The starting design is a 75-residue minibinder of three helices, lying against a largely helical surface of its target, a sigma-70 family RNA polymerase sigma factor from Oscillospiraceae. All structures and outcomes here are computed predictions, and none comes from an assay.

Target sequence: MRRPVLSLELLGDRLQLPDRVPGGSDEARHRAVLRVLRRAMEGELTQRQRQCLELYYFQGLTQEETGRRLGVTAATVSRHIKRARERLQQVLVYSFPYLSES

Starting binder: MLELAREILDFARRAAKNGSVSDEELRYYLFMAFIIVQILIEEARRSGEMSPEEREEIAELERRARRLLELIRRR

Predicted structure:
Amino acid sequence: MRRPVLSLELLGDRLQLPDRVPGGSDEARHRAVLRVLRRAMEGELTQRQRQCLELYYFQGLTQEETGRRLGVTAATVSRHIKRARERLQQVLVYSFPYLSES
Amino acid sequence: MLELAREILDFARRAAKNGSVSDEELRYYLFMAFIIVQILIEEARRSGEMSPEEREEIAELERRARRLLELIRRR
Repeated sequence: MRRPVLSLELLGDRLQLPDRVPGGSDEARHRAVLRVLRRAMEGELTQRQRQCLELYYFQGLTQEETGRRLGVTAATVSRHIKRARERLQQVLVYSFPYLSES
Repeated sequence: MLELAREILDFARRAAKNGSVSDEELRYYLFMAFIIVQILIEEARRSGEMSPEEREEIAELERRARRLLELIRRR
């Protein structure tokens, strides 16, 4: 099984990252940022890392509850979340250098 | 990142109200916005160098993101 390329169905306009001045379409810029983050979630993170983020942050489970749901220890969940956050931050800063001001 | 998080949340809120995106896409937008906010919160806790104004804004953004999450769960 190879990583699926969803650029046709959901991201049909993933042609280029907009490099726009403030007078342009803010929605296109926001969609581009979200598209990069989505690609990172699907291509840079393992499935386990993504599941951990979803359960822990989105559904509000504790790390132990997340681990039980996924069949791993709470320590493993903690490691997954940390690595996932670090990777997502790297991708965003690399893709949009102007975001690294702070 | 703080400005980006605000912009993404504002965009997601408008899209949720006017239905300009599909439910699947909206859920993905809100999930991403929430992740960005959590990254900022973690950085603020670690750094301790963020100004009081930035910390308060991050807290407000977290509340807004959580409220949007609840709206999605009702749909």

The binder's second helix makes most of the contact. Phe31, Met32, Phe34, Ile35 and Ile36 cover a hydrophobic patch that includes target Leu37, Met41, Leu53, Tyr57 and Phe58, while Glu42 and Glu43 reach target Arg85 and Gln89. The first helix rests on target His30, Val33 and Leu99, and the third meets target Phe58 through Leu69.

The first mutant has methionine in place of Ala16, aspartate in place of Glu25 and methionine in place of Phe34. It scores level with the start and is set aside. Met34 keeps the packing against target Tyr57, Asp25 pairs with target Arg38, and position 16 stays out of contact. The pose shifts and Met32 leaves target Arg38 and Met41, so gains and losses may cancel.

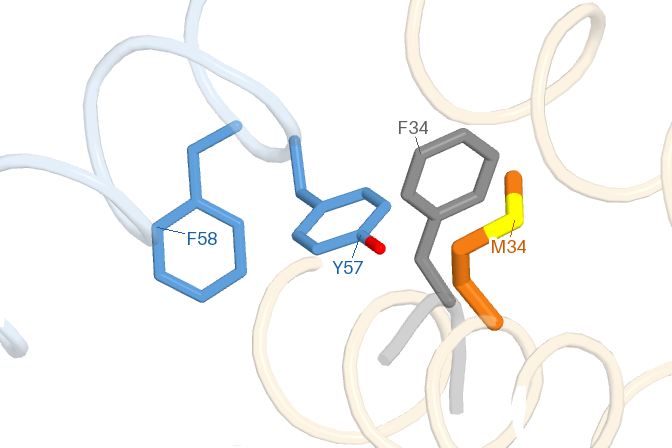
Methionine in place of Phe34 near target Tyr57 and Phe58, with the old side chain gray, the new one orange and target residues blue. Here and below, any dashes link polar atoms that lie close in one sampled model; some don't hold up in repeat predictions, and the text doesn't count them.

With arginine in place of Leu4 and leucine in place of Glu7, predicted affinity is about unchanged, and the start stands. Both new residues find target Phe96, but the salt bridge to target Arg29 and the hydrogen bond to target His30 disappear. It looks like an even trade.

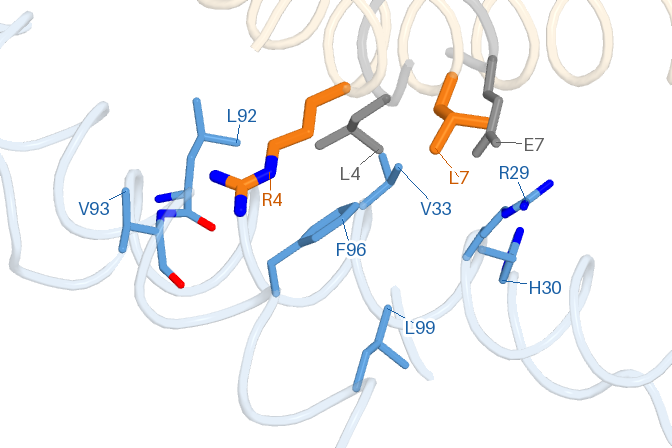
Arginine in place of Leu4 and leucine in place of Glu7, near target Arg29, His30 and Phe96.

Asparagine in place of Gln38 and threonine in place of Glu43 leave the modelled interface no better or worse, and neither is kept. Asn38 hydrogen-bonds to target Tyr57 and lies against target Arg85, perhaps making up for the bond to target Gln89 that the shorter Thr43 loses.

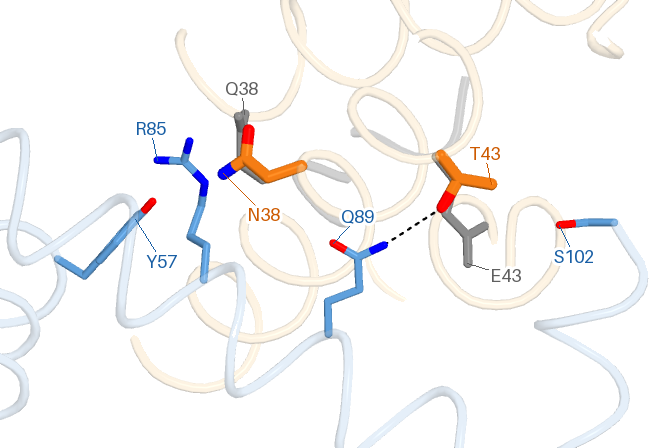
Asparagine in place of Gln38 and threonine in place of Glu43, near target Tyr57, Arg85 and Gln89.

The mutant with tyrosine in place of Leu4 and aspartate in place of Gln38 is expected to be a stronger binder, and becomes the best design so far. Tyr4 retains leucine's contacts with target Val33 and Leu99, adding packing and a hydrogen bond with target His30. Asp38 bonds to target Tyr57 and sets a negative charge beside target Arg85. In the shifted pose, Met1 also pairs with the backbone of target Leu99. Either substitution could be responsible.

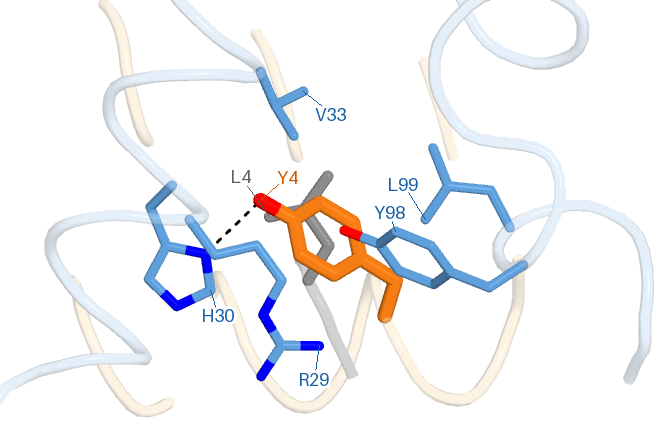
Tyrosine in place of Leu4, near target His30, Val33 and Leu99.

On this background, tryptophan in place of Met1, methionine in place of Phe31 and tryptophan in place of Leu69 are predicted to destabilize the complex. Trp69 gains a hold on target Phe58, but position 31 loses target Leu37 and Met41, position 1 loses its backbone bond, and Tyr4 parts from target His30. The new contacts apparently cannot repay those losses.

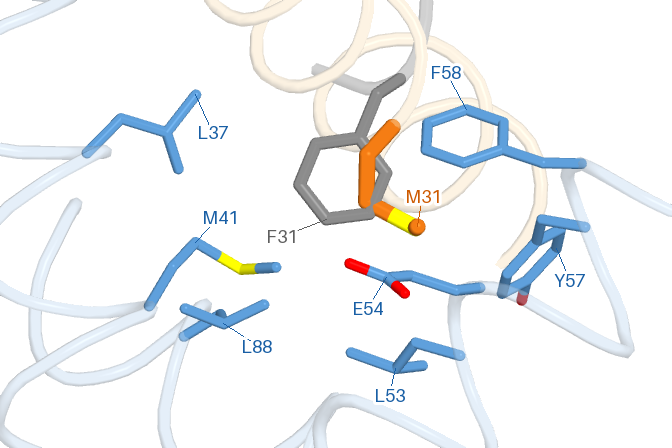
Methionine in place of Phe31, near target Leu37, Met41, Tyr57 and Phe58.

Aspartate in place of Glu25, now on its own, scores below the best design so far. In the current pose, Glu25 touches target Leu15 and forms a salt bridge with target Arg31. The shorter aspartate turns to target Leu34 and Arg38 as the binder shifts. Since the charge is the same, reach seems to matter.

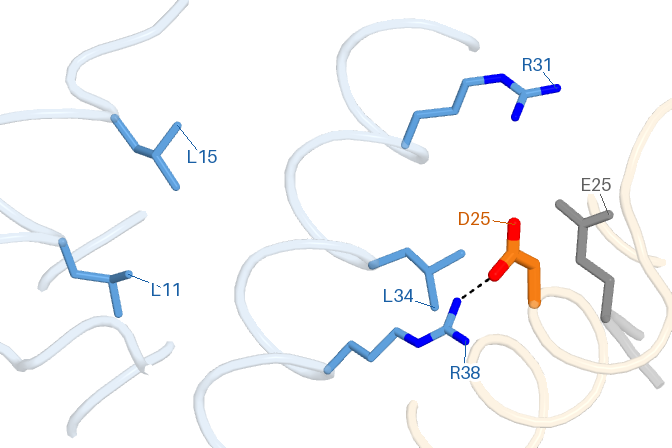
Aspartate in place of Glu25, near target Leu15, Arg31, Leu34 and Arg38.

With leucine in place of Ile35, predicted affinity increases, and the substitution is carried forward. Isoleucine leans on target Tyr57, whereas leucine reaches target Arg85 and Leu88. The two are equal in size, so moving the branch one carbon outward probably gives a better fit.

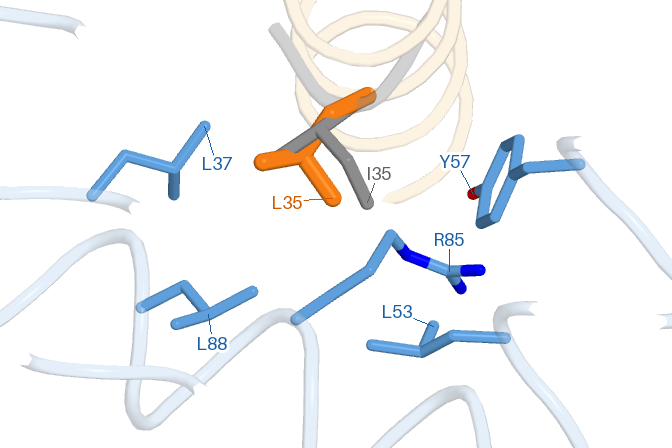
Leucine in place of Ile35, near target Tyr57, Arg85 and Leu88.

Next come leucine in place of Phe11 and glycine in place of Arg27, and the modelled interface deteriorates. Leu11 still meets target Glu27 and His30, though with a smaller side chain, while Gly27 gives up arginine's contact with target Phe58. Glycine also tends to loosen helices, so either substitution may contribute.

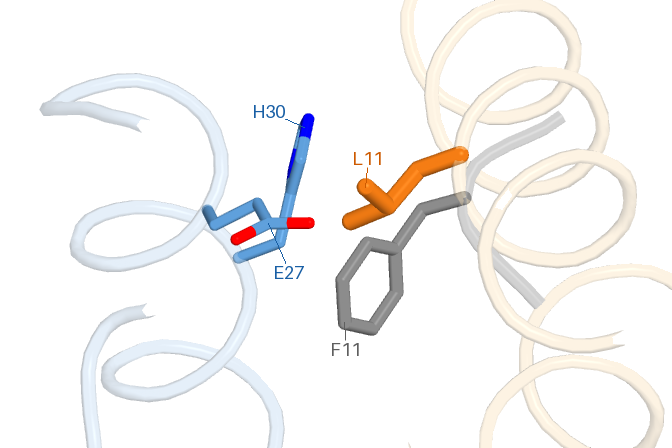
Leucine in place of Phe11, near target Glu27 and His30.

A mutant carrying valine in place of Ile8 and isoleucine in place of Phe31 is expected to be a much weaker binder. The phenyl ring spans target Leu37, Met41, Leu53, Tyr57, Phe58 and Leu88, of which isoleucine keeps only Leu53. The binder moves, and positions 4 and 8 both lose target His30. Removing the ring is a plausible cause, although this pair does not isolate it.

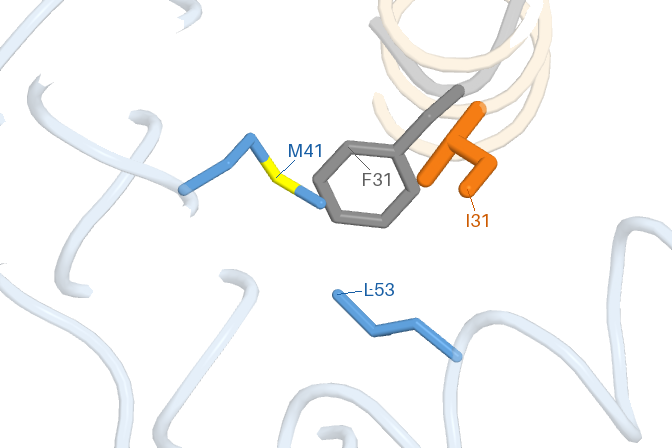
Isoleucine in place of Phe31, near target Met41 and Leu53.

Arginine in place of Glu3 and methionine in place of Leu69 are predicted to stabilize the complex, and both are kept. Position 3 has no lasting contact before or after, and Met69 only grazes target Tyr57. Met1 gains a backbone hydrogen bond to target Glu101, but the substituted residues' own contacts do not explain the result.

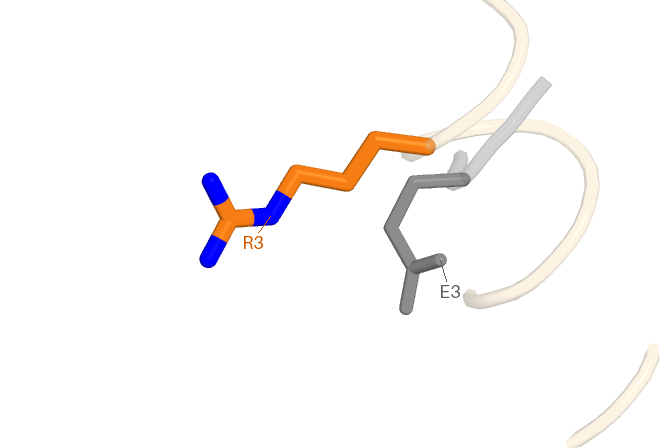
Arginine in place of Glu3, with no target residue near enough to show.

Methionine in place of Tyr28 makes little difference to predicted affinity, so tyrosine stays. Both lie against target Leu34, Arg38 and Phe58, suggesting that a flexible hydrophobic chain can do the ring's job here.

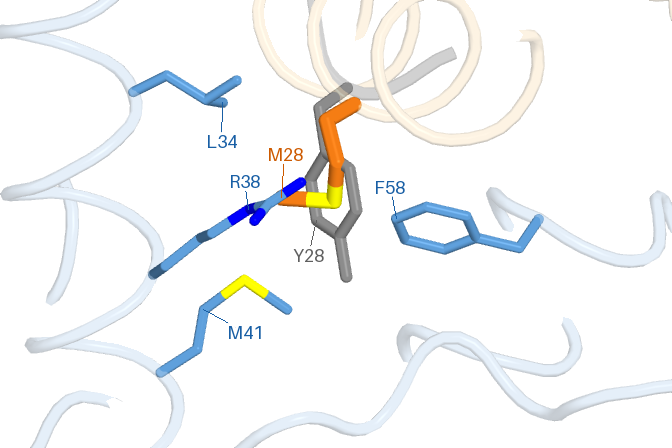
Methionine in place of Tyr28, near target Leu34, Arg38 and Phe58.

With valine in place of Ile8 and leucine in place of Met32, the modelled interface improves, giving a new best design so far. Val8 maintains contact with target His30, while Leu32 keeps target Leu37 and lets go of target Val33 and Leu34. The contacts offer no clear reason for the gain. Valine's acceptance here does point to Ile31 as the likelier culprit in the earlier pair.

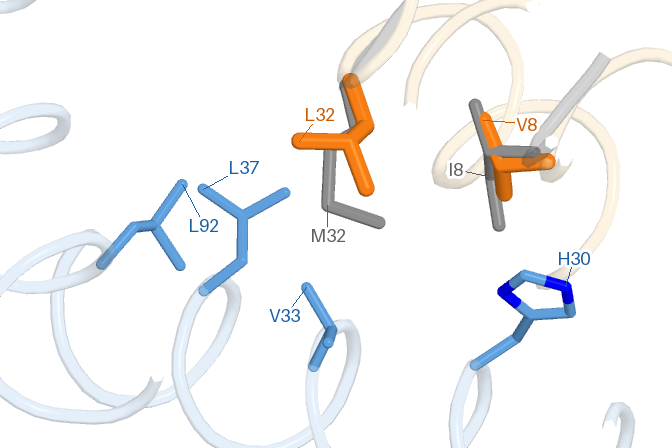
Valine in place of Ile8 and leucine in place of Met32, near target His30, Val33 and Leu37.

The combination of tyrosine in place of Phe31 and leucine in place of Arg74 scores far below that design. Tyr31 has the same neighbours as phenylalanine, and position 74 makes no steady contact either way, so no lost contact accounts for it. Burying a hydroxyl in a hydrophobic site may be costly, though an effect of Leu74 on the binder itself cannot be excluded.

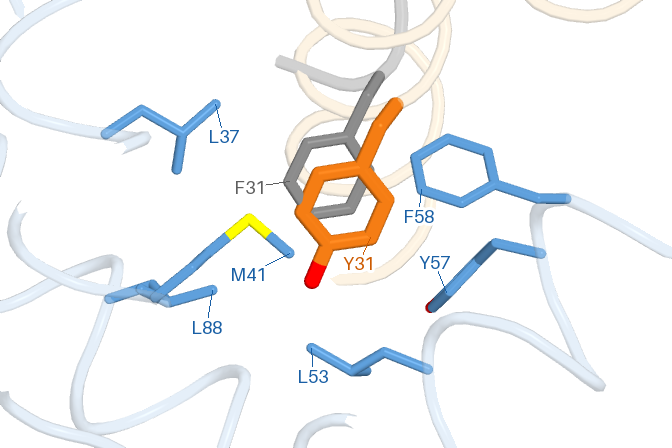
Tyrosine in place of Phe31, near target Leu37, Met41, Tyr57 and Phe58.

Given glutamate in place of Ile39 and methionine in place of Arg67, predicted affinity decreases. Isoleucine packs against target Arg85 and Gln89. Glutamate forms a salt bridge with that arginine but also approaches target Glu86, and binder Glu43 loses its bond to target Gln89. Repulsion may outweigh the new ion pair; position 67 remains off the interface.

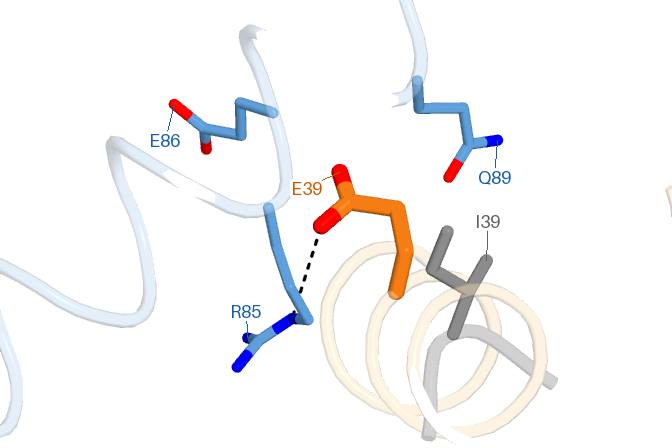
Glutamate in place of Ile39, near target Arg85, Glu86 and Gln89.

Threonine in place of Val8 together with tyrosine in place of Asp38 is predicted to destabilize the complex severely. Thr8 hydrogen-bonds to target His30, but Tyr38 abandons target Tyr57 and lies against target Arg85 and Glu86. The pose shifts and Met1 loses its backbone pairing. A bulky ring may be a poor stand-in for the small acid, though threonine could share the blame.

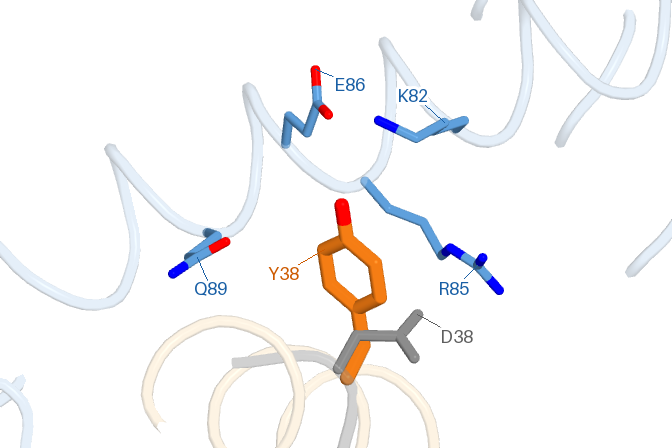
Tyrosine in place of Asp38, near target Lys82, Arg85 and Glu86.

With tryptophan in place of Tyr29 and leucine in place of Phe31, the modelled interface deteriorates sharply. Both positions keep their partners, and Trp29 adds target Arg31. Yet Met1 loses its backbone bonds and Tyr4 leaves target Val33, as though reshaping the second helix's surface displaces the first helix.

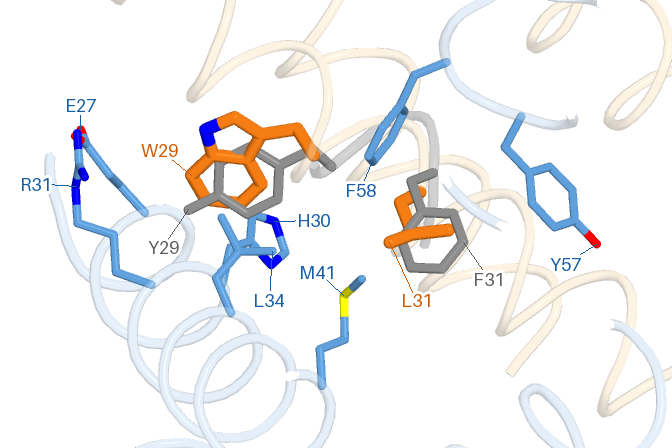
Tryptophan in place of Tyr29 and leucine in place of Phe31, near target His30, Arg31, Met41 and Phe58.

The mutant with glutamine in place of Phe11 and alanine in place of Glu70 is expected to be a far weaker binder. Gln11 holds target His30 but loses target Glu27, and the shift costs Val8 its packing and Met1 its backbone bonds. Position 70 has no steady contact, so the missing ring is the more likely cause.

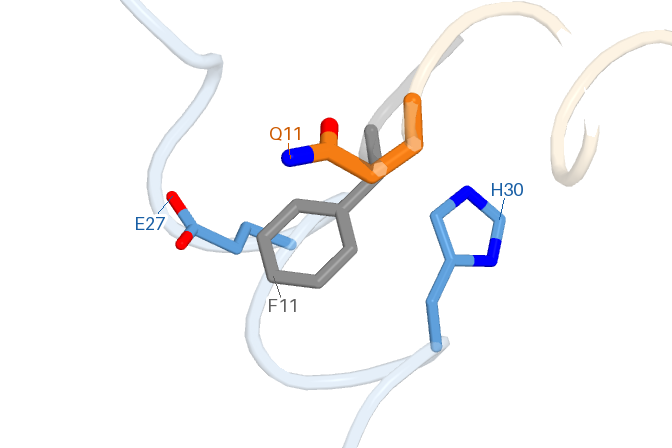
Glutamine in place of Phe11, near target Glu27 and His30.

With tryptophan in place of Tyr4 and glutamate in place of Tyr28, predicted affinity decreases greatly. Trp4 finds hydrophobic partners but forfeits the hydrogen bond to target His30. Glu28 gains a salt bridge to target Arg38 while losing target Phe58, and both Phe31 and Leu32 come off target Leu37. The added charge pair seems a poor return for these losses.

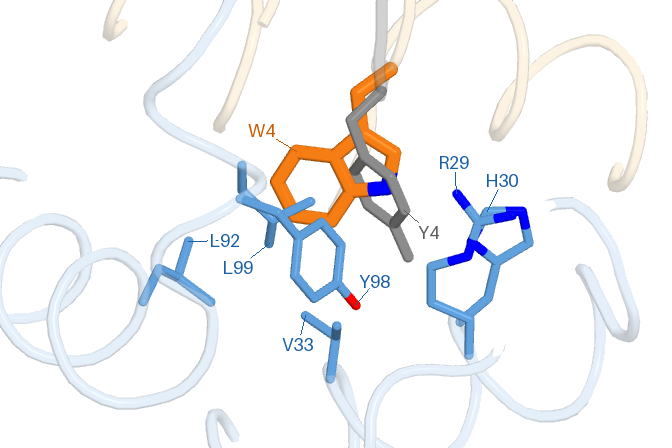
Tryptophan in place of Tyr4, near target His30, Val33, Leu92 and Leu99.

A mutant with methionine in place of Phe34, glutamate in place of Arg46 and asparagine in place of Arg73 scores above the best design so far, and all three are kept. Met34 preserves the contact with target Tyr57, Glu46 comes just within reach of target Lys82, and Asn73 turns a glancing contact into a hydrogen bond to the backbone of target Phe58. As the pose adjusts, Arg27 pairs with target Glu54 and Arg66 bonds to target Tyr56. These polar links may explain the gain, which cannot be assigned to one substitution.

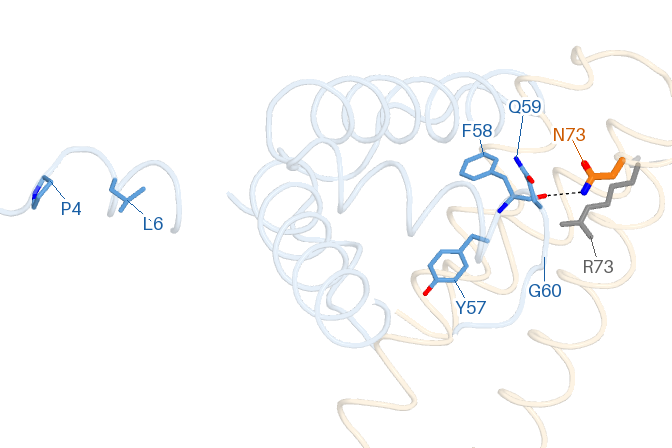
Asparagine in place of Arg73, near target Phe58, Gln59 and Gly60.

That mutant is the best overall, and is expected to be a far stronger binder than the start, with a confidently modelled interface.

Final binder: MLRYAREVLDFARRAAKNGSVSDEELRYYLFLAMLIVDILIEEARESGEMSPEEREEIAELERRARRLMELINRR

It carries Arg3, Tyr4, Val8, Leu32, Met34, Leu35, Asp38, Glu46, Met69 and Asn73.

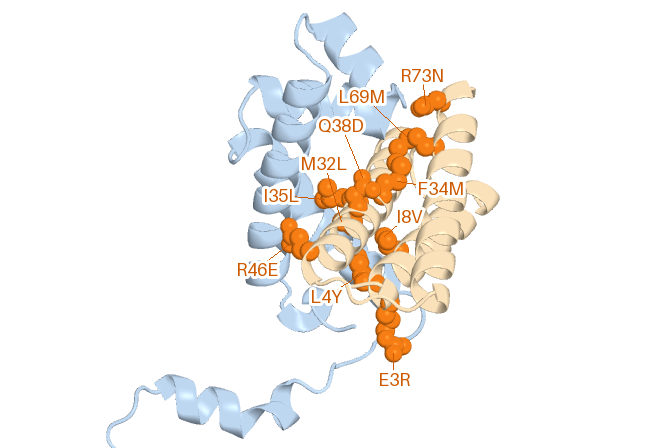
The final complex, with the target pale blue, the binder pale orange and side chains that differ from the start as orange spheres.

Against this target, the predictions favor a hydrophobic centre on the second helix: phenylalanine at 31 against target Leu37, Met41, Tyr57 and Phe58, leucine at 35 reaching target Leu88, and aliphatic residues at 32 and 39. Positions 28 and 34 appear to accept either an aromatic ring or methionine. On the first helix, they favor tyrosine at 4 and phenylalanine at 11 around target His30, with Met1 paired to the target's backbone near Leu99. Around the rim, they favor well-placed polar groups: glutamate at 25 for target Arg31, aspartate at 38 between target Tyr57 and Arg85, and hydrogen bonds from the third helix.

They argue against replacing Phe31 or Phe11, since every such mutant falls behind, although each carries other substitutions too. With the same caveat, they disfavor tryptophan at 4, bulk at 38 and an acid at 39 near target Glu86. In these models, a new salt bridge is seldom worth disturbing the packing and hydrogen bonds already in place.